Editing a nanobody against holo-[acyl-carrier-protein] synthase

The target was holo-[acyl-carrier-protein] synthase from Eubacteriales: MDITDVFRFEKKLDGSNSAFFNKCFTEDEIRYCESATLLTKKAERYAARFAAKEAVGKALGTGLMSEGVGMQDIEVIKDDRGTPSVKLTGGALAHAEKIGMSSVSISLSHDGGMAGAYCVMLTEK

The starting nanobody was: QVQLVESGGGLVQAGGSLRLSCAASGSTSGIETVGWYRQAPGKQRELVAVIYGGRYPRYADSVEGRSTISSDNAKNTVYLQLSSLKPEDTAVYYCNAVEDFDPFDDKEESYWGQGTQVTVSS

This is the structural model for those sequences.
């Protein structure tokens, strides 16, 4: 489980820190997170996605921001039912293929100003 | 529906202290997060402090070390204690209460008070 502080994102949003967001999140992720009108809601959306990216990076065995795996290579999306899932591209996809990934699932939670994510990744034998 | 009323503002000399109150009434059981914001003339509203679940306070850098946010659940009231006040703390202070929604849900519900003026003289 990976956990991140929602307030980290509240401060960055209040301070107009666009470079951080453009580095860590895809355009589609930013569009969704910013579609909320409330600072706290935006921050929760971003924090959950950040935690998810960290969890997926650990499941890939690369960690974050190394070996050609960028934060934007792990995109948190909503499926047709509104359920969170991930889309891998670039270095993340390359590593997933290298290890023989057959599926990846994420689960997200939040409580008390913290956002958390779990990642379960299955590989073929 | 939730209604918020801020109080405790006023005129205070630099170096002084104030305690602001945000009293909530109505259907308050769904409120997860209460924050204090401020807006000085000609500036955008900025975050001051927030308390998550009535238990976990966080502070903006501008007030870190000289503010305390706390919750009294029996009174449905959140307090912001400000000390070592400076002229740049002069603003209208607003509280905001946010309901607990799933971060992937499109739903959001929040409430704002009407504000309370804090004026810090030098």
């Amino acid at each position: 489980m990976d956990i991140t502080d929602v307030f980290r994102f509240e401060k960055k949003l209040d301070g107009s820190n666009s470079a951080f967001f453009n580095k860590c999140f895809t355009e589609d992720e930013i569009r969704y997170c910013e579609s909320a009108t409330l600072l706290t809601k935006k921050a929760e959306r971003y924090a959950a996605r950040f935690a998810a990216k960290e969890a997926v990076g650990k499941a890939l065995g690369t960690g974050l921001m190394s070996e050609g795996v960028g934060m934007q290579d792990i995109e948190v999306i909503k499926d047709d039912r509104g359920t969170p899932s991930v889309k891998l591209t670039g270095g993340a996809l390359a590593h997933a293929e290298k290890i023989g990934m057959s599926s990846v699932s994420i689960s997200l939670s939040h409580d008390g100003g913290m956002a958390g994510a779990y990642c379960v990744m299955l590989t073929e034998k | 529906q939730v209604q918020l009323v801020e109080s405790g503002g006023g005129l205070v000399q630099a170096g002084g202290s104030l305690r602001l109150s945000c009293a909530a009434s109505g259907s308050t059981s769904g409120i997860e997060t209460v924050g204090w914001y401020r807006q000085a003339p000609g500036k955008q509203r900025e975050l001051v402090a927030v308390i998550y679940g009535g238990r976990y306070p966080r502070y903006a850098d501008s007030v870190e070390g000289r503010s305390t946010i706390s919750s009294d659940n029996a009174k449905n009231t959140v307090y912001l204690q400000l000390s070592s006040l400076k002229p740049e703390d002069t603003a209208v202070y607003y509280c905001n209460a946010v309901e607990d929604f799933d971060p992937f849900d499109d739903k959001e519900e929040s409430y704002w008070g009407q504000g309370t003026q804090v004026t810090v003289s030098s």

The site ran from a target helix bearing F7, E10 and D14, across the turn at H110 to G113, to the A36 to K41 stretch and a basic patch formed by R45, R49 and K78. The binder's framework and CDR2 covered the F7 side, while CDR3 reached the basic patch. Numbering is sequential along each chain, with no antibody scheme. All structures were computed, and every statement about binding is a prediction from a modelled interface, not a measurement.

The first design made the edit D100->S in CDR3, where the aspartate hydrogen-bonded to target H110. Predicted affinity was essentially unchanged, and the edit was not kept. Serine only grazed H110, suggesting that the bond contributed little.

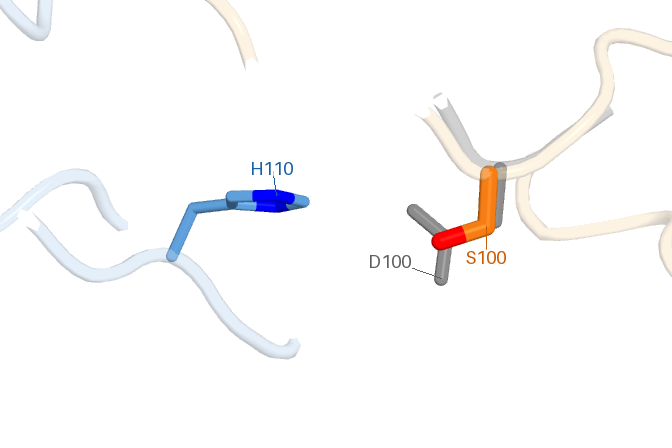
D100->S beside target H110, with the old side chain gray, the new one orange and the target blue. Throughout, dashed lines are the polar contacts of just the one model drawn; some don't hold up in repeat predictions, and the text doesn't count them.

Y56->H changed a CDR2 ring that rested on target G112. It came out level with the baseline in the prediction, so tyrosine stayed. Histidine made the same contact, and either ring apparently served.

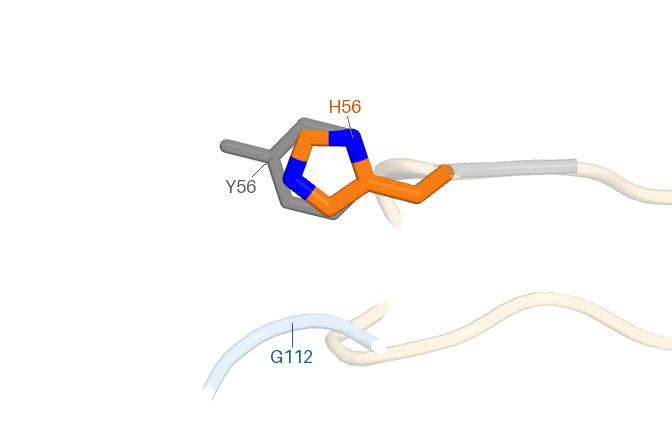
Y56->H beside target G112.

Next came T33->E, F104->T and E109->R. Binder T33, in CDR1, touched target T40, and E109 skimmed target L38. F104 lay against target R49, V76, K78, P84 and L108, with backbone hydrogen bonds to Y32 and K78. Predicted affinity fell sharply, and the edits were dropped. The binder could not be placed reliably, and no one edit could be blamed.

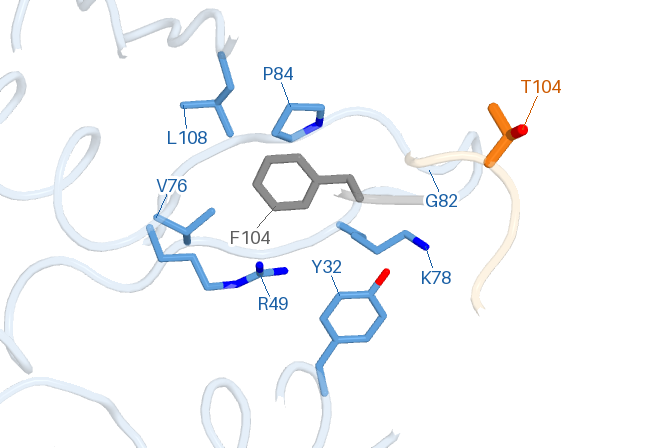
F104->T laid onto the baseline pose, among target Y32, R49, K78, P84 and L108.

Y52->W was paired with F104->V at that same CDR3 position. In CDR2, Y52 contacted target V6, F7, G112 and G113, hydrogen-bonding to E10 and the F7 backbone. This design was predicted to bind much more weakly and was discarded. It had no dependable pose; tryptophan's bulk and missing hydroxyl, or valine's shorter reach, could have been responsible.

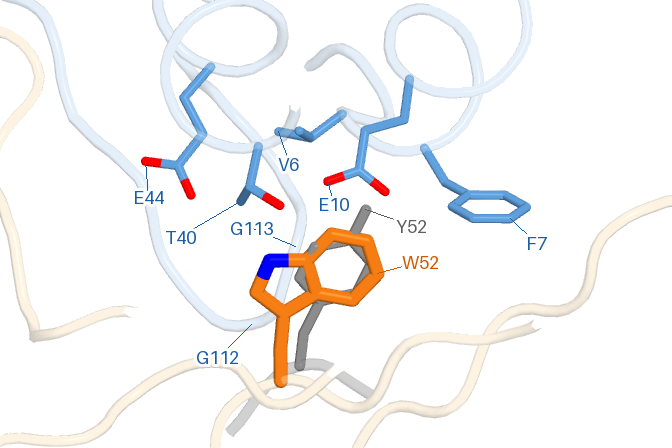
Y52->W near target V6, F7, E10, G112 and G113.

Another design combined Y52->W and F104->L with R58->Y, replacing a CDR2 arginine that formed a salt bridge with target D5 and leaned on F7. It came out far behind in the prediction, leaving the baseline in place. Three sets of contacts had been altered together, and without a credible pose their costs could not be separated.

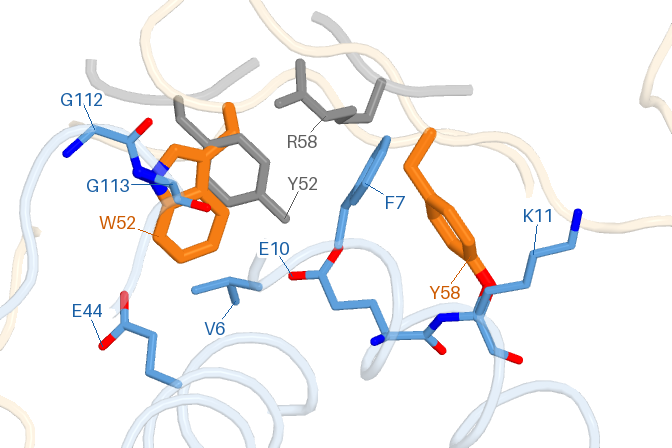
Y52->W and R58->Y near target F7, E10, K11 and G112.

S110->L changed a CDR3 serine lying against target L38. The modelled interaction got weaker, and the edit was left behind. The placement became uncertain, but a plausible reading is that there was too little room for leucine, even beside a hydrophobic partner.

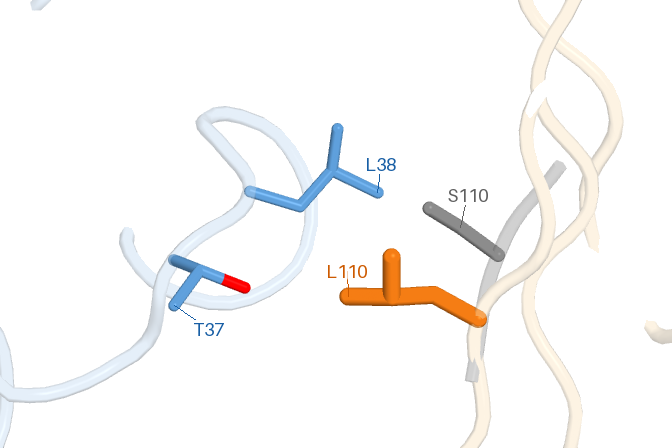
S110->L beside target T37 and L38.

G53->N, Y59->I and F104->D followed. In CDR2, G53 had no consistent contact and Y59 only brushed target F7, while F104 sat at the basic patch. Predicted affinity rose greatly, and this became the baseline. N53 hydrogen-bonded to target D111, and I59 remained peripheral. D104 kept the backbone bonds, adding a hydrogen bond to target Y32 and a salt bridge to R49. A carboxylate probably suited these positive surroundings better than a phenyl ring, though this design alone could not apportion the gain.

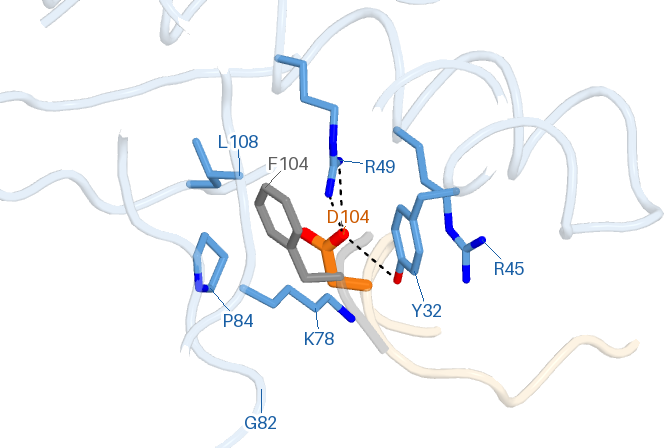
F104->D among target Y32, R45, R49, K78, P84 and L108.

On that baseline, D105->Y and K107->A altered two CDR3 residues whose backbones bonded to target K41 and, for D105, also R45. Predicted affinity was much lower, and neither edit was kept. Y105 retained only the K41 bond, A107 had no lasting contact, and binder V98 lost target T40. The original side chains may have helped position the loop's backbone.

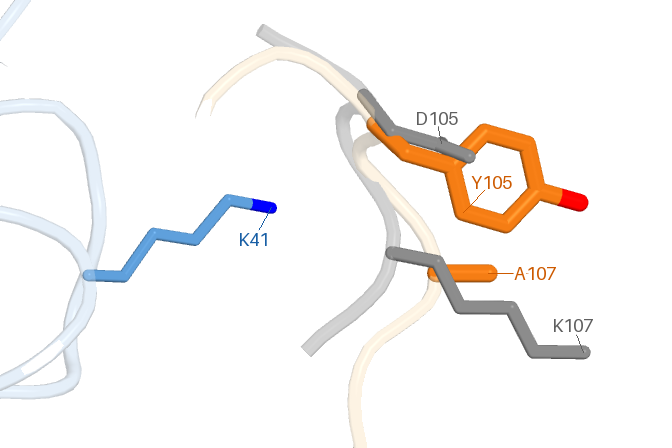
D105->Y and K107->A near target K41.

S110->G returned to the serine against target L38. The design was predicted to bind more tightly and became the baseline. Glycine itself hardly reached L38, but binder V98 now met it, and framework L47 met target L39. Binder P103 traded target E44 and R45 for A48. Given the leucine result, a smaller residue here probably let its neighbours settle closer.

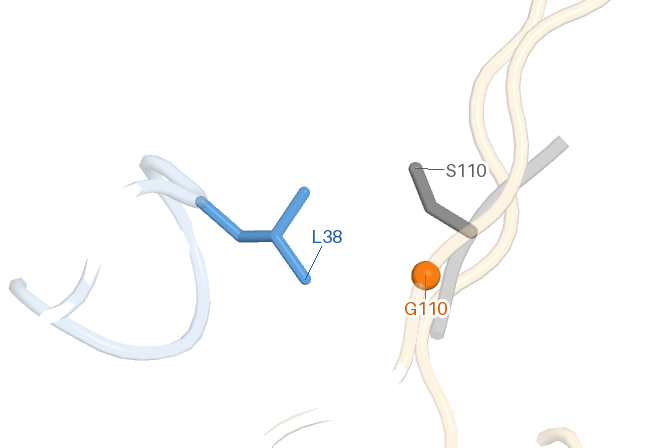
S110->G beside target L38.

D102->P and D106->P came together. The D102 backbone bonded to target K41; D106 had a hydrogen bond to target Y32, a salt bridge to K78 and a backbone bond to R45. The modelled interaction got stronger, and both were carried forward. Of those bonds, the prolines preserved only the one to R45, but binder D104 now bridged both target R49 and K78 and touched L108. The prolines may have stiffened the loop in a useful shape, although neither was tested alone.

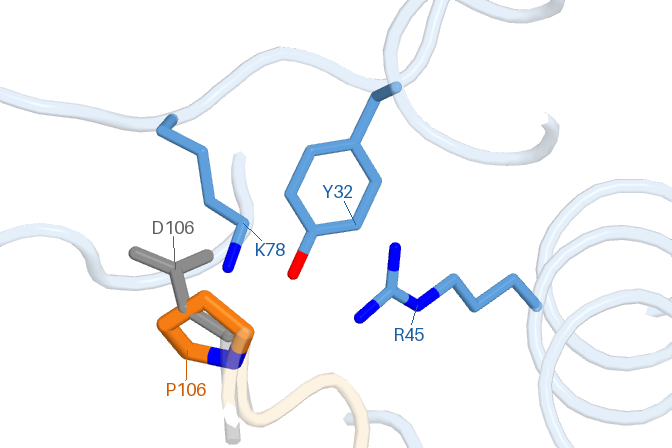
D106->P near target Y32, R45 and K78.

R58->H and P106->Y then replaced the arginine at target D5 and F7 and the proline whose backbone bonded to target R45. Predicted affinity fell steeply, and the baseline stood. No convincing pose emerged, so a lost salt bridge and a loosened loop were only candidate explanations.

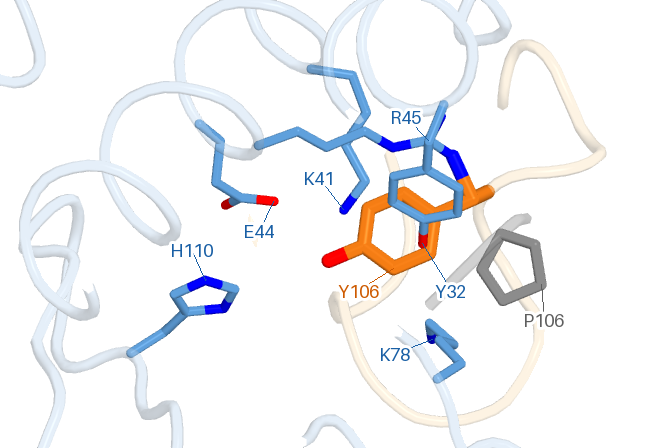
P106->Y near target Y32, K41, R45 and K78.

The next design carried T33->E, D104->T and P106->D. T33 touched target T40, D104 bridged target R49 and K78, and P106 bonded to target R45. It was predicted to bind far more weakly and was set aside. Its placement was unresolved, but acids added elsewhere evidently did not rescue a design lacking the one at 104.

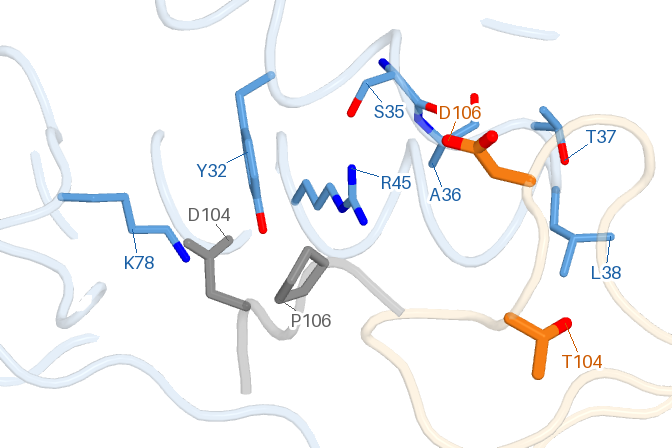
D104->T and P106->D laid onto the baseline pose, with target Y32, R45 and K78.

Y52->F, D104->S and E109->Y changed the binder's hydrogen-bond partner for target E10, its acid at the basic patch and a residue at the fringe of target L38. The modelled interaction became much weaker, and none was retained. There was no trustworthy pose to inspect; losing the hydroxyl at 52 or the charge at 104 could each have mattered.

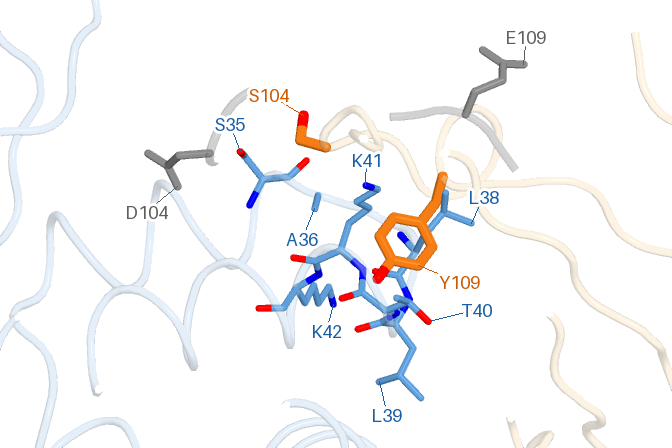
D104->S and E109->Y laid onto the baseline pose, with target L38, L39, T40 and K41.

D105->P was tried alone, at a residue whose backbone bonded to target R45. It came out far behind in the prediction and was dropped. The binding geometry was uncertain. Proline removes the backbone NH and restricts the chain, which this position may not have tolerated despite the prolines nearby.

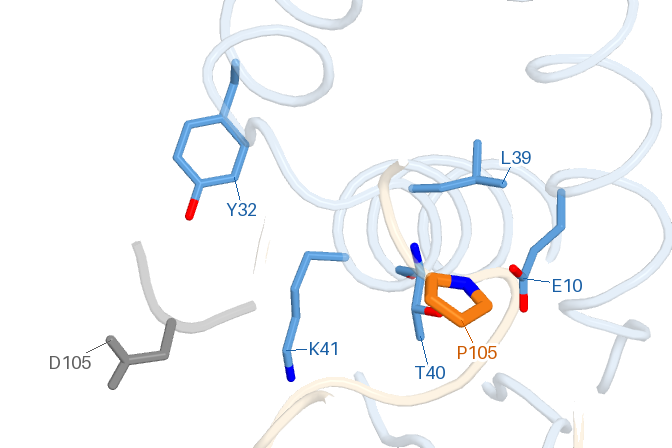
D105->P laid onto the baseline pose, with target Y32, L39, T40 and K41.

Y52->L singled out the tyrosine lying against target F7, G112 and G113 and bonding to E10 and the F7 backbone. Predicted affinity was far lower, so tyrosine remained. No pose was well defined, but leucine offers neither a flat ring nor a hydroxyl, and this spot probably used one or both.

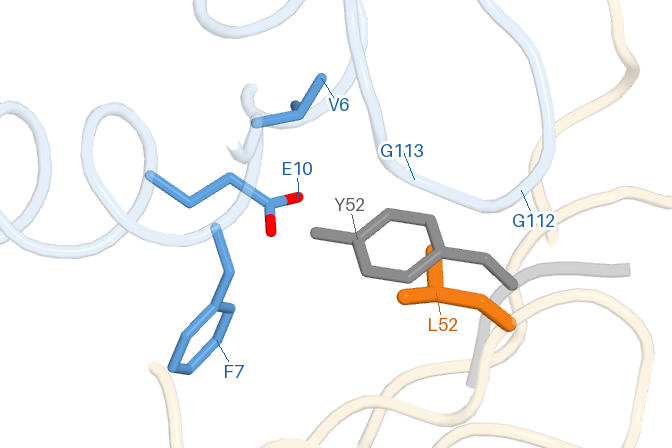
Y52->L among target V6, F7, E10, G112 and G113.

D104->F restored the starting residue where aspartate now paired with target R49 and K78. Predicted affinity fell a long way, and the reversal was rejected. Although it gave no reliable pose, this edit isolated position 104: in the current loop aspartate was strongly preferred, most likely for its charge.

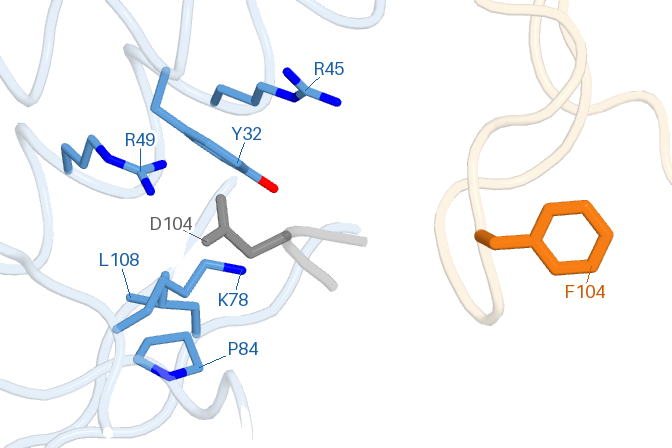
D104->F laid onto the baseline pose, among target Y32, R45, R49, K78, P84 and L108.

D105->E and E109->L edited the residue with a backbone bond to target R45 and the one skimming target L38. The design was predicted to bind much more weakly and was not kept. The binder shifted, and neither new residue held a contact. Binder D104 lost its bridge to target K78, while binder L47 and V98 lost their packing against target D14 and T40. Keeping the charge at 105 may have been insufficient, though the edit at 109 could also have been responsible.

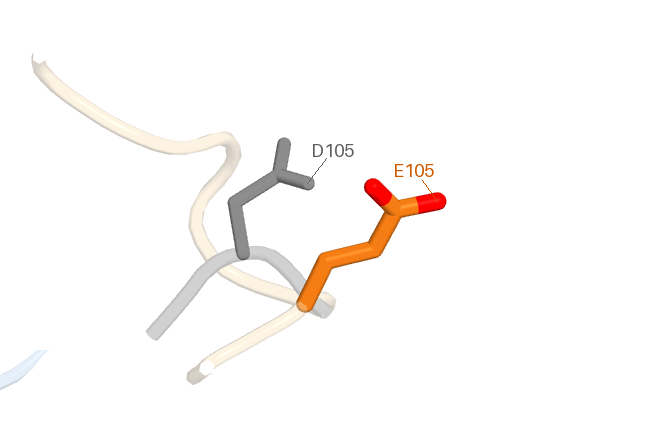
D105->E, with the baseline binder laid onto the new pose.

E108->L changed a CDR3 glutamate that lay along target A36, T37 and L38, hydrogen-bonding to the T37 side chain and the T37 and L38 backbone. The modelled interaction got far weaker, and glutamate stayed. Leucine touched target A36 and R45 but made none of those bonds, and binder D100 and P106 lost theirs to target H110 and R45. The carboxylate had probably anchored CDR3 to this target loop.

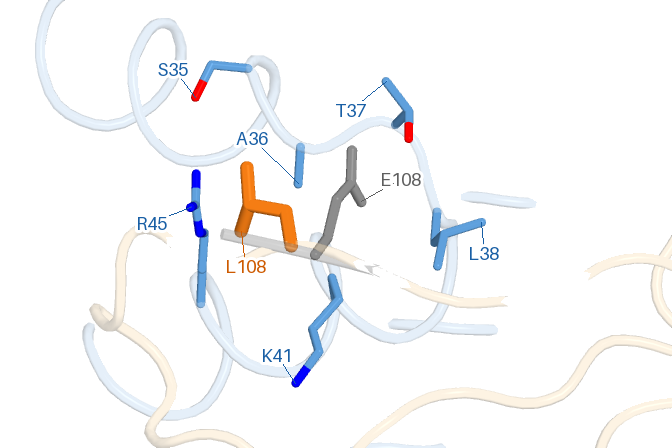
E108->L near target A36, T37, L38, K41 and R45.

The best design carried G53->N, Y59->I, D102->P, F104->D, D106->P and S110->G. It had a confidently modelled interface and was predicted to bind far more tightly than the start. Its sequence was: QVQLVESGGGLVQAGGSLRLSCAASGSTSGIETVGWYRQAPGKQRELVAVIYNGRYPRIADSVEGRSTISSDNAKNTVYLQLSSLKPEDTAVYYCNAVEDFPPDDPKEEGYWGQGTQVTVSS

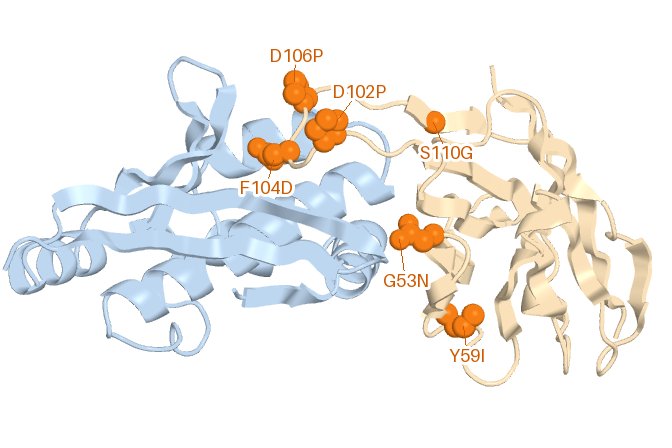
The final complex, with the target pale blue, the binder pale orange and the changed side chains as orange spheres.

For this target, the predictions favored a CDR3 with two well-placed acids: aspartate at binder 104 facing target R49 and K78, and glutamate at binder 108 bonding to target T37 and L38. In CDR2 they favored tyrosine at 52, with its ring against target F7 and its hydroxyl available for hydrogen bonding. Glycine was preferred at binder 110. Support for the binder's prolines at 102 and 106, N53 opposite target D111 and R58 opposite target D5 came only from combined edits, while binder positions 56 and 100 each tolerated the one substitution tried.

The predictions argued against exchanging the binder's polar anchors at 52, 104 and 108 for purely hydrophobic side chains, or adding bulk at 110. They also favored keeping binder D105: although it bonded through its backbone, every design that replaced it had much lower predicted affinity.